User: The target is a NIF system FeS cluster assembly NifU N-terminal domain-containing protein from the Parcubacteria group, possibly just one domain of it.

Target sequence: MDSLYRDHILSHYHNPQNYGLRDGFDIEIKGENPFCGDSMTVRLKFDEDVITGVSFESDSCVVSRAAASLCSEYIKGKTRDHVLAVPPEKITELLQVKPTPSRMKCVTLFLDTIRKAV

Starting minibinder: QYYYERNGWYYFYMRIPALGPEEAMNLYIRARPKTKKLRRMVRRKMRKLAREARRAERLAKKAQ

The two are predicted to dock like this:
């Protein structure tokens, strides 16, 4: 496994962007995998259709939290429609790695969680 | 599988057991939208999710 890949992922796991639930939100969403127990709580603030605030907390695997860190920063300033249209390839691009198909569920947990509510 | 409104808050809970282990998700939502437009959107979204969750549950029971 490439050490740069590991450093990038571990950095966003240990020091995630937008981590720590913040007040002043319009909607809070918690998504939970009932089989493995991975979970993610996200708070979104909107101005019209634009996401102006994002915060999250997670109890999930390393790759899942790292992806959430990167995606949460990416969606700030984006519209609800933009978020609904984000392809899985964007997450792969942000992670700088191509996850195996079996790991894609972990990778997309953040986005899957918020897309249910945007 | 509950949708309700209380003290200006909108609450939704959904369990999706029928889509297999990799697609299963418990979803908990609460919202306090500040504009009429956002409130209308949240209500519509939550009602739609509730219908989809009930349908998924019925299909899951038939598959057992």
């Amino acid at each position: 496994m490439d050490s740069l890949y590991r450093d990038h992922i571990l950095s966003h796991y240990h020091n995630p962007q937008n981590y720590g639930l913040r007040d002043g939100f319009d909607i809070e969403i918690k998504g939970e995998n009932p089989f493995c127990g991975d979970s993610m709580t996200v708070r979104l603030k909107f101005d019209e259709d634009v996401i102006t605030g994002v915060s999250f907390e997670s109890d999930s695997c390393v790759v899942s939290r790292a992806a959430a860190s990167l995606c949460s920063e990416y969606i700030k300033g984006k519209t609800r429609d933009h978020v609904l249209a984000v392809p899985p390839e964007k997450i792969t691009e942000l992670l700088q790695v191509k996850p195996t198909p079996s790991r894609m569920k972990c990778v997309t947990l953040f986005l899957d969680t918020i897309r249910k509510a945007v | 599988q509950y949708y309700y409104e209380r003290n200006g808050w909108y609450y939704f809970y959904m369990r999706i057991p029928a889509l297999g282990p990799e697609e299963a998700m418990n979803l908990y939502i609460r919202a306090r939208p500040k504009t009429k437009k956002l409130r209308r959107m949240v209500r519509r979204k939550m009602r739609k999710l509730a219908r989809e969750a009930r349908r998924a549950e019925r299909l899951a029971k038939k598959a057992q």

How does the binder sit?

Advisor: Its third strand pairs with a target strand, the backbones of binder Asn26, Tyr28, Arg30 and Arg32 hydrogen bonding to target Glu32, Lys30, Glu28 and Asp26, respectively. The preceding binder loop rests on target Pro34 and Phe35, and the binder's helix lies against target Phe46, Arg80, Lys116 and Ala117. Every structure and outcome here, whether gain, loss or tie, is calculated rather than measured.

User: What do P21L, E22I, R30K and L49A do?

Advisor: This variant comes out behind the starting design in the prediction. Binder Lys30 keeps the backbone pairing but lacks arginine's salt bridge to target Glu28. Binder positions 21 and 49 also lose their packing on target Phe35 and Lys116, so several losses may contribute.

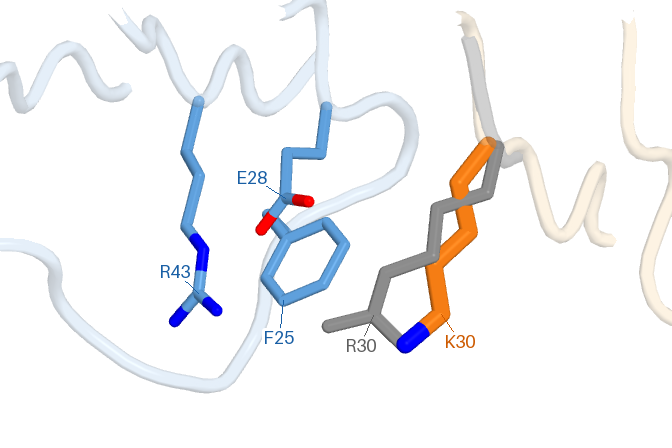
R30K near target Phe25, Glu28 and Arg43, with the old side chain gray, the new one orange and target residues blue. Dashes in these pictures mark polar contacts in a single prediction; the discussion ignores those that don't recur across predictions.

User: And L27E with R30Q?

Advisor: The prediction is essentially level, so the starting design stays. Binder Glu27 trades leucine's packing for a salt bridge to target Lys116. The binder also shifts, with its Gln30 pairing with target Lys30 instead of Glu28, so this is a different arrangement of similar merit.

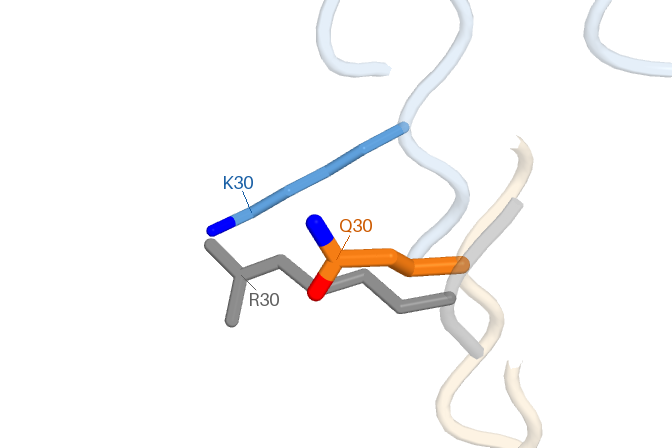
R30Q near target Lys30, with the old binder laid onto the new pose.

User: What about P17L and A24P?

Advisor: They are predicted to stabilize the complex, making this the best design so far. Binder Pro24 sits on target Phe35, while binder Leu17 has no lasting contact. Binder Glu23 now lies against target Lys105, though binder Pro21 leaves Phe35. Proline may stiffen the loop helpfully, but neither mutation is tested alone.

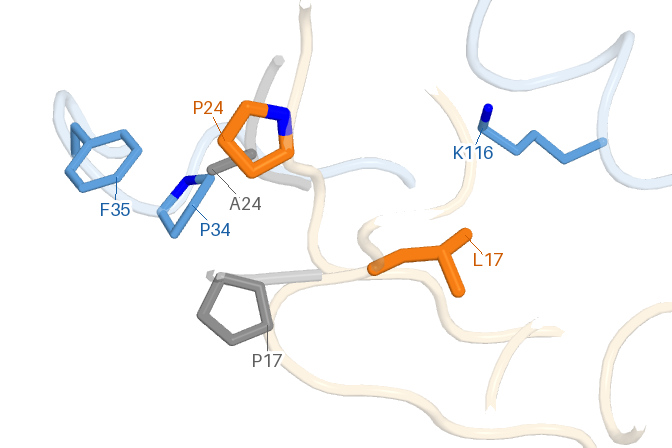
A24P and P17L with target Pro34, Phe35 and Lys116.

User: How about E23D, R30F, K34E and M41L?

Advisor: The variant falls far behind in the prediction. Binder Asp23 and Phe30 lack the earlier salt bridges to target Lys105 and Glu28, and binder Leu41 no longer reaches target Arg80. Binder Glu34 swaps backbone hydrogen bonds for a salt bridge to target Lys45, which apparently cannot compensate.

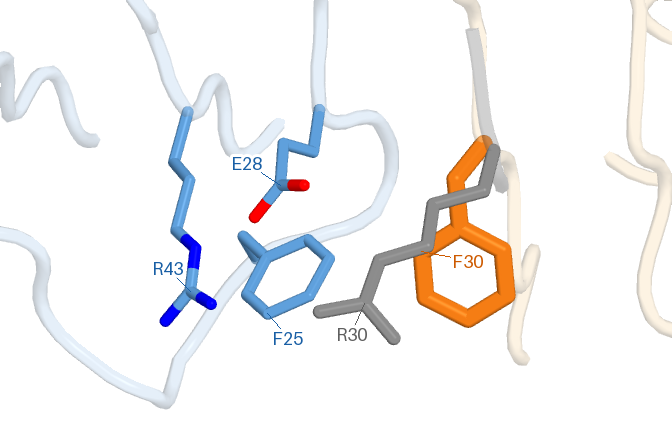
R30F beside target Phe25, Glu28 and Arg43.

User: What happens with L19T, G20E, K45L and A50T?

Advisor: This set comes out ahead in the prediction and becomes the best design so far, retaining P17L and A24P. Only binder position 45 keeps steady contact with the target: leucine gives up lysine's hydrogen bond to the backbone of target Val118 but still rests on target Ala117, a suitably nonpolar partner. Binder Glu52 also gains a salt bridge to target Lys116. The credit cannot be divided among the mutations.

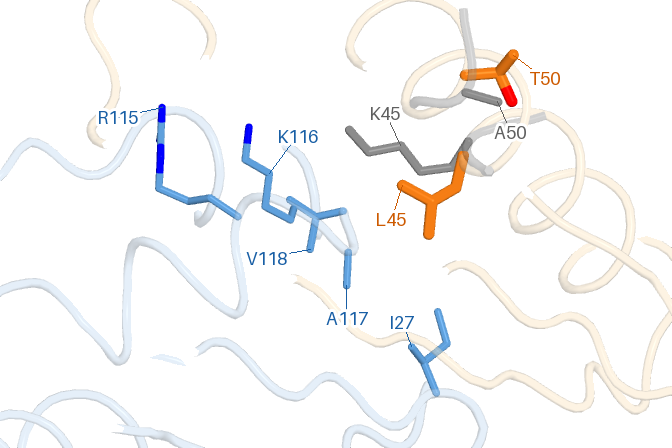
K45L and A50T with target Ile27, Lys116, Ala117 and Val118.

User: And N26K, L27Q, I29K and A31K?

Advisor: They are predicted to destabilize the complex greatly, and no reliable placement emerges. Binder Leu27, Ile29 and Ala31 previously lay against target Lys116, Ile29 and Ile27, respectively. Polar and charged replacements probably suit this largely greasy surface poorly, and lysine at binder position 26 removes the asparagine that hydrogen bonded to target Glu32.

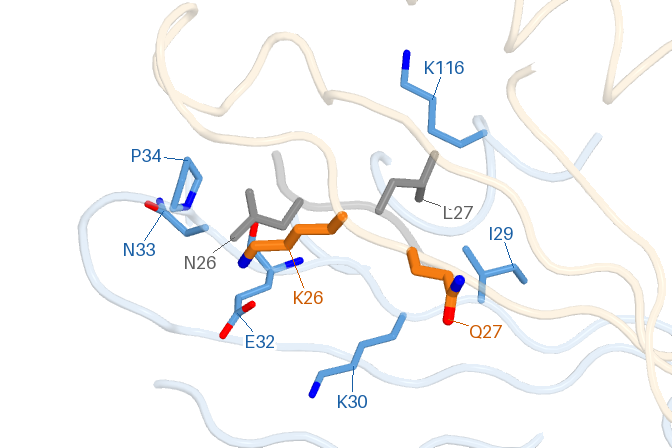
N26K and L27Q laid onto the earlier design's pose, near target Ile29, Glu32 and Lys116.

User: What do L27Q, A31N, R32K and K48N give?

Advisor: The variant lands far behind in the prediction, with its position on the target uncertain. Polar groups replace binder Leu27 and Ala31, which covered target Lys116 and Ile27. Binder Arg32 and Lys48 had bonded to the backbones of target Asp26 and Val118. Disturbing the strand's nonpolar face is a plausible cause.

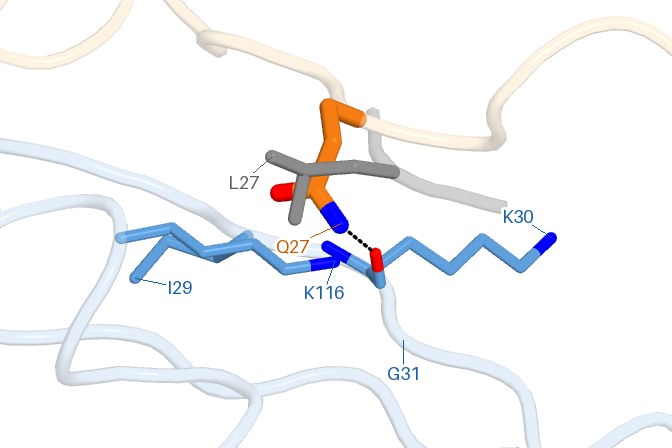
L27Q near target Ile29, Lys30, Gly31 and Lys116.

User: What about L17A, M25D, L27T and R30K?

Advisor: These are predicted to destabilize the complex. Binder Asp25 abandons methionine's place on target Asp112 for a salt bridge to target Lys105, and binder Thr27 hydrogen bonds to target Lys116. Those gains may be outweighed as binder Lys30 loses the salt bridge to target Glu28 and binder Pro24 leaves target Phe35.

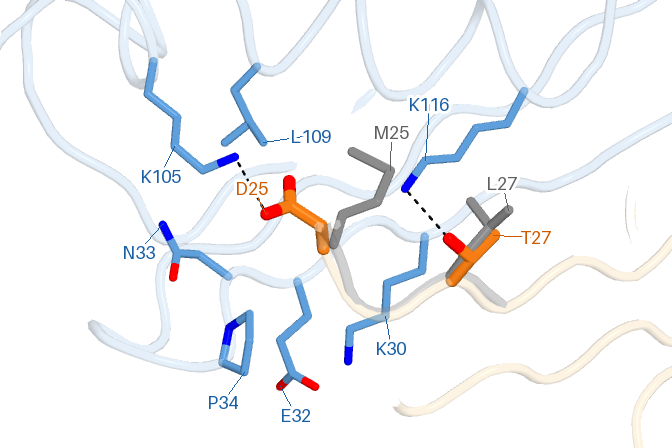
M25D and L27T with target Glu32, Asn33, Lys105 and Lys116.

User: How do K36R and L45R fare?

Advisor: They leave the prediction about unchanged and are not carried forward. Binder position 36 stays out of the interface. Binder Arg45 lies along target Lys116 and Ala117 and hydrogen bonds to the nearby backbone, but binder Glu52 loses its salt bridge to that lysine, perhaps an even trade.

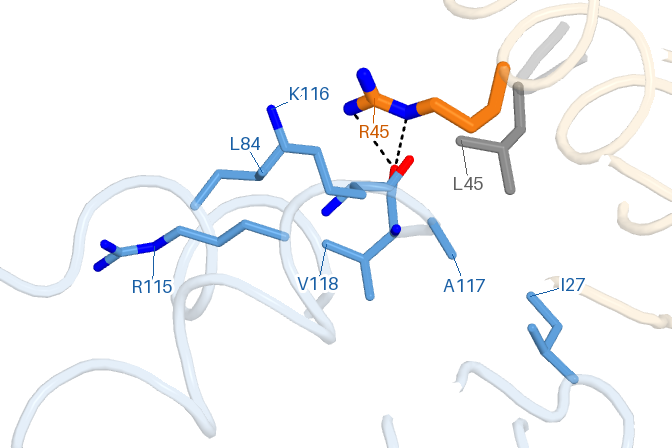
L45R beside target Lys116, Ala117 and Val118.

User: And Y3L with L45R?

Advisor: This pair comes out behind in the prediction. Binder Arg45 sits much as before, and the bridge from binder Glu52 to target Lys116 again disappears. Binder position 3 has no stable target contact with either residue, so the contacts do not explain the drop; an effect on the binder's own fold is possible.

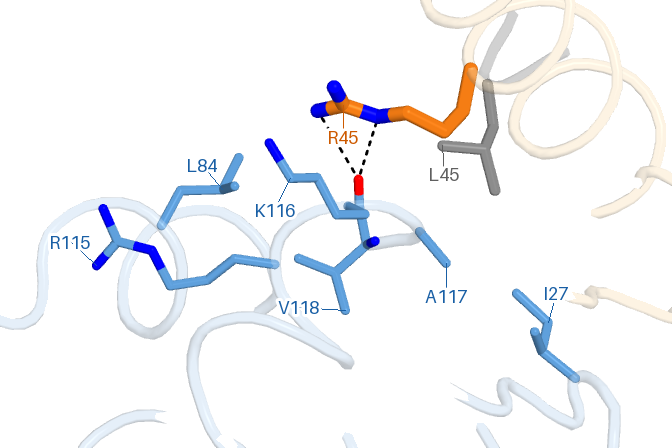
L45R with target Arg115, Lys116, Ala117 and Val118.

User: What about I16K, R30D, A31I and E52A?

Advisor: A large destabilization is predicted, with no dependable pose. Aspartate at binder position 30 would face target Glu28, turning attraction into repulsion, and isoleucine at 31 may crowd target Ile27. The variant also removes binder Ile16, which rested on target Pro34, and binder Glu52, the partner of target Lys116.

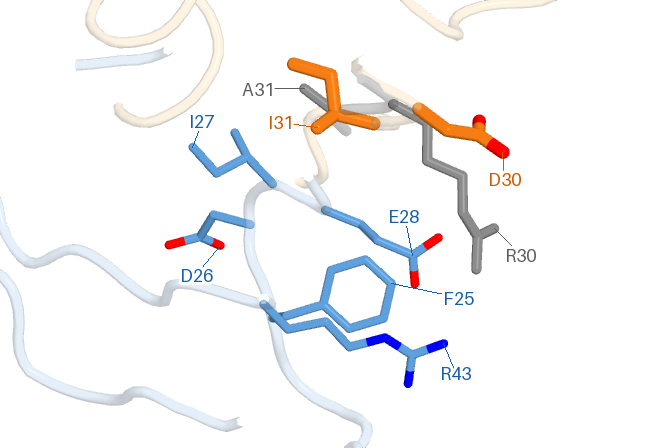
R30D and A31I near target Ile27, Glu28 and Arg43.

User: What do E23R, L27M, Y28F and V42I do?

Advisor: The variant trails the best design so far in the prediction. Binder Arg23 leaves target Lys105 for a salt bridge to target Asp112, while binder Met27 and Phe28 extend their packing to target Thr113 and Glu32. Binder Asn26 loses a hydrogen bond to that glutamate, but the contacts give no clear explanation.

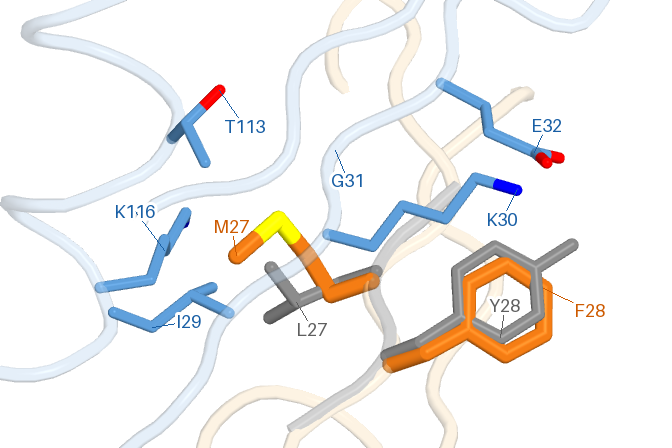
Y28F and L27M with target Lys30, Glu32, Thr113 and Lys116.

User: How about L38Y and E52Q?

Advisor: They are predicted to destabilize the complex. Binder Tyr38 hydrogen bonds to the backbone of target Phe46 and Glu48 instead of packing on Phe46 as leucine did. Neutral binder Gln52 only grazes target Lys116. Polar backbone contacts may be a poor exchange for nonpolar packing and a charge pair.

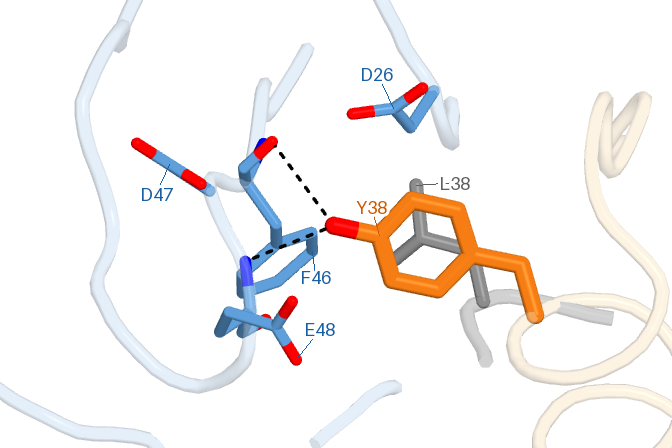
L38Y near target Phe46, Asp47 and Glu48.

User: And I16F with A31Y?

Advisor: The prediction puts this variant far behind. Binder Phe16 loses isoleucine's contact with target Pro34. Binder Tyr31 still meets target Ile27, but binder Leu38 and Leu45 come off target Phe46 and Ala117, suggesting that a large ring in alanine's place displaces the helix.

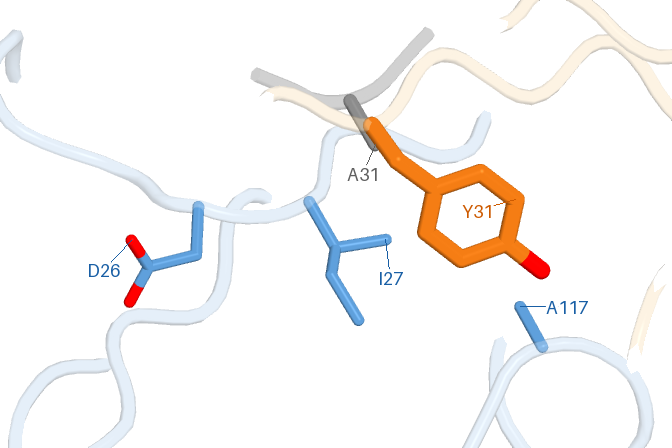
A31Y beside target Asp26, Ile27 and Ala117.

User: What happens with L49M and E52V?

Advisor: The pair comes out behind in the prediction. Binder Met49 merely brushes target Lys116, as leucine did, while binder Val52 cannot form glutamate's salt bridge to it. Binder Ile29 also loses its packing on target Ile29, and either loss could matter.

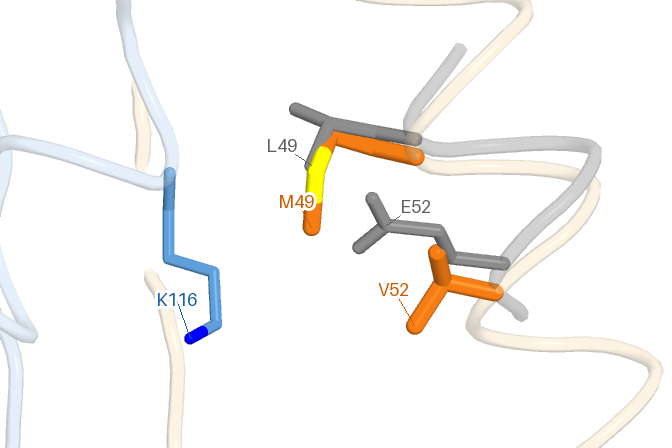
L49M and E52V near target Lys116.

User: What about L17F, M25W, R30K and L38M?

Advisor: Together they are predicted to destabilize the complex. Binder Trp25 rests on target Gly31 and Lys116 instead of Asp112, and binder Met38 stays on target Phe46. Binder Lys30 again forms no salt bridge with target Glu28, and binder Asn26 loses a hydrogen bond to target Glu32; the bulkier residues apparently do not make up for this.

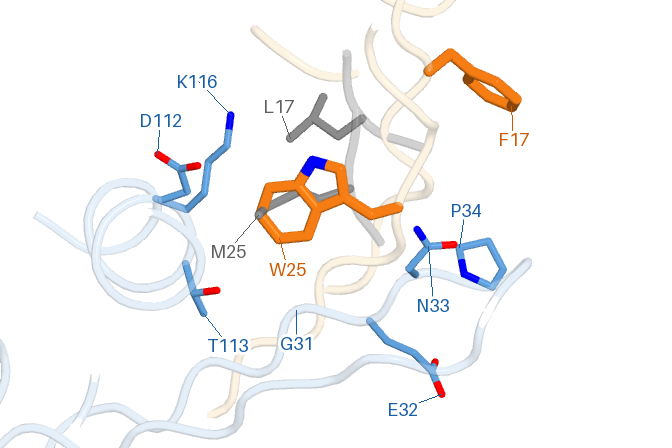
M25W and L17F with target Gly31, Asp112 and Lys116.

User: How do Y28E, K37R, L45R and K48R fare?

Advisor: They fall behind in the prediction. Binder Glu28 keeps the backbone pairing with target Lys30 but loses tyrosine's packing on it. Binder Arg37 switches from target Glu48 to Asp49, and binder Arg48 lets go of target Val118. Since L45R also appeared in a level variant, the other mutations are likelier causes.

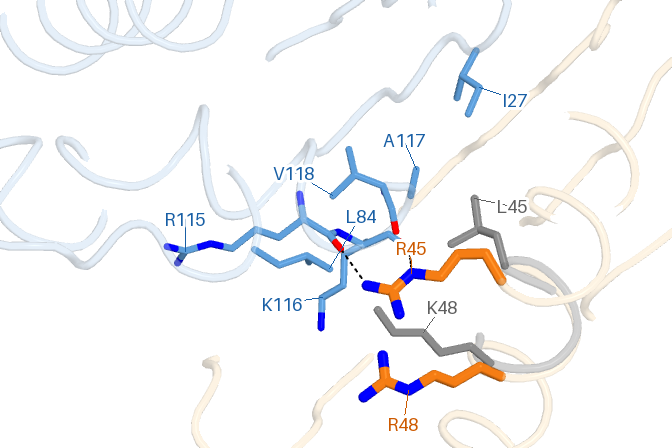
L45R and K48R near target Lys116, Ala117 and Val118.

User: And R30I with K37R?

Advisor: The complex is predicted to be less stable. Binder Ile30 keeps only the backbone bond to target Glu28, and binder Arg37 touches target Glu48 without lysine's salt bridge. Binder Trp9 and Ala31 also come off target Phe25 and Ile27, suggesting that this end of the pairing loosens.

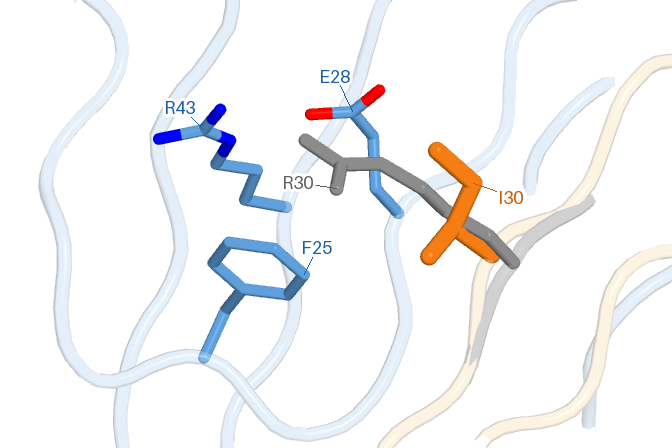
R30I beside target Phe25, Glu28 and Arg43.

User: What do E22Q and R30E do?

Advisor: They are predicted to destabilize the complex severely. Binder Gln22 loses glutamate's salt bridge to target Lys116, and binder Glu30 puts a negative charge beside target Glu28. That repulsion probably contributes, and binder Trp9 again leaves target Phe25.

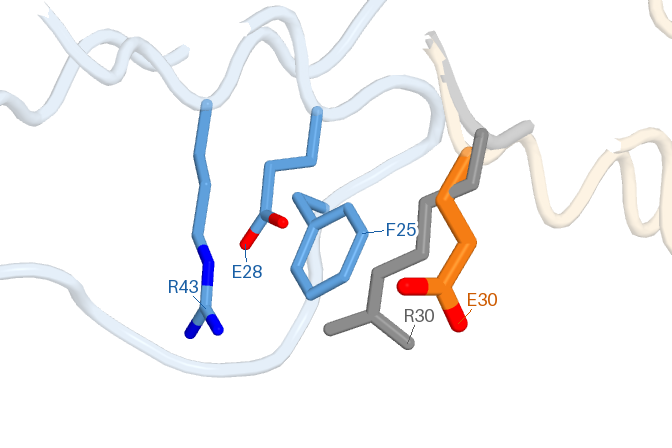
R30E with target Phe25, Glu28 and Arg43.

User: Which design is best overall, and what does this target want?

Advisor: The best carries P17L, L19T, G20E, A24P, K45L and A50T. It comes out ahead of the start in the prediction and has a confidently modelled interface, though whether it really binds is unknown.

Final sequence: QYYYERNGWYYFYMRILATEPEEPMNLYIRARPKTKKLRRMVRRLMRKLTREARRAERLAKKAQ

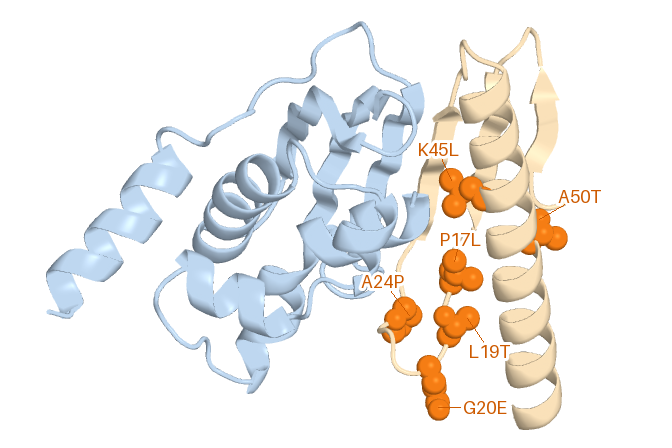
The final complex, with the target pale blue, the binder pale orange and side chains that differ from the start as orange spheres.

The predictions favor an intact pairing between binder residues 26 to 32 and the target's strand. They favor nonpolar binder Leu27 and Ile29 against target Lys116 and Ile29, a small Ala31 against target Ile27, and Asn26 and Tyr28 against target Glu32 and Lys30. Arginine is preferred at binder position 30, opposite target Glu28; the only replacement that held level came with L27E and a shifted pose.

Around the strand, they favor nonpolar packing by binder Trp9, Ile16, Pro24, Leu38 and Leu45 on target Phe25, Pro34, Phe35, Phe46 and Ala117, respectively, although arginine can be tolerated at 45. Glutamates at binder positions 22 and 52 complement target Lys116, and binder Lys37 complements target Glu48.

They weigh against acids at binder position 30, bulk at 31 and several polar substitutions at once on the strand's nonpolar face. Because the mutations came in groups, each of these preferences remains an inference.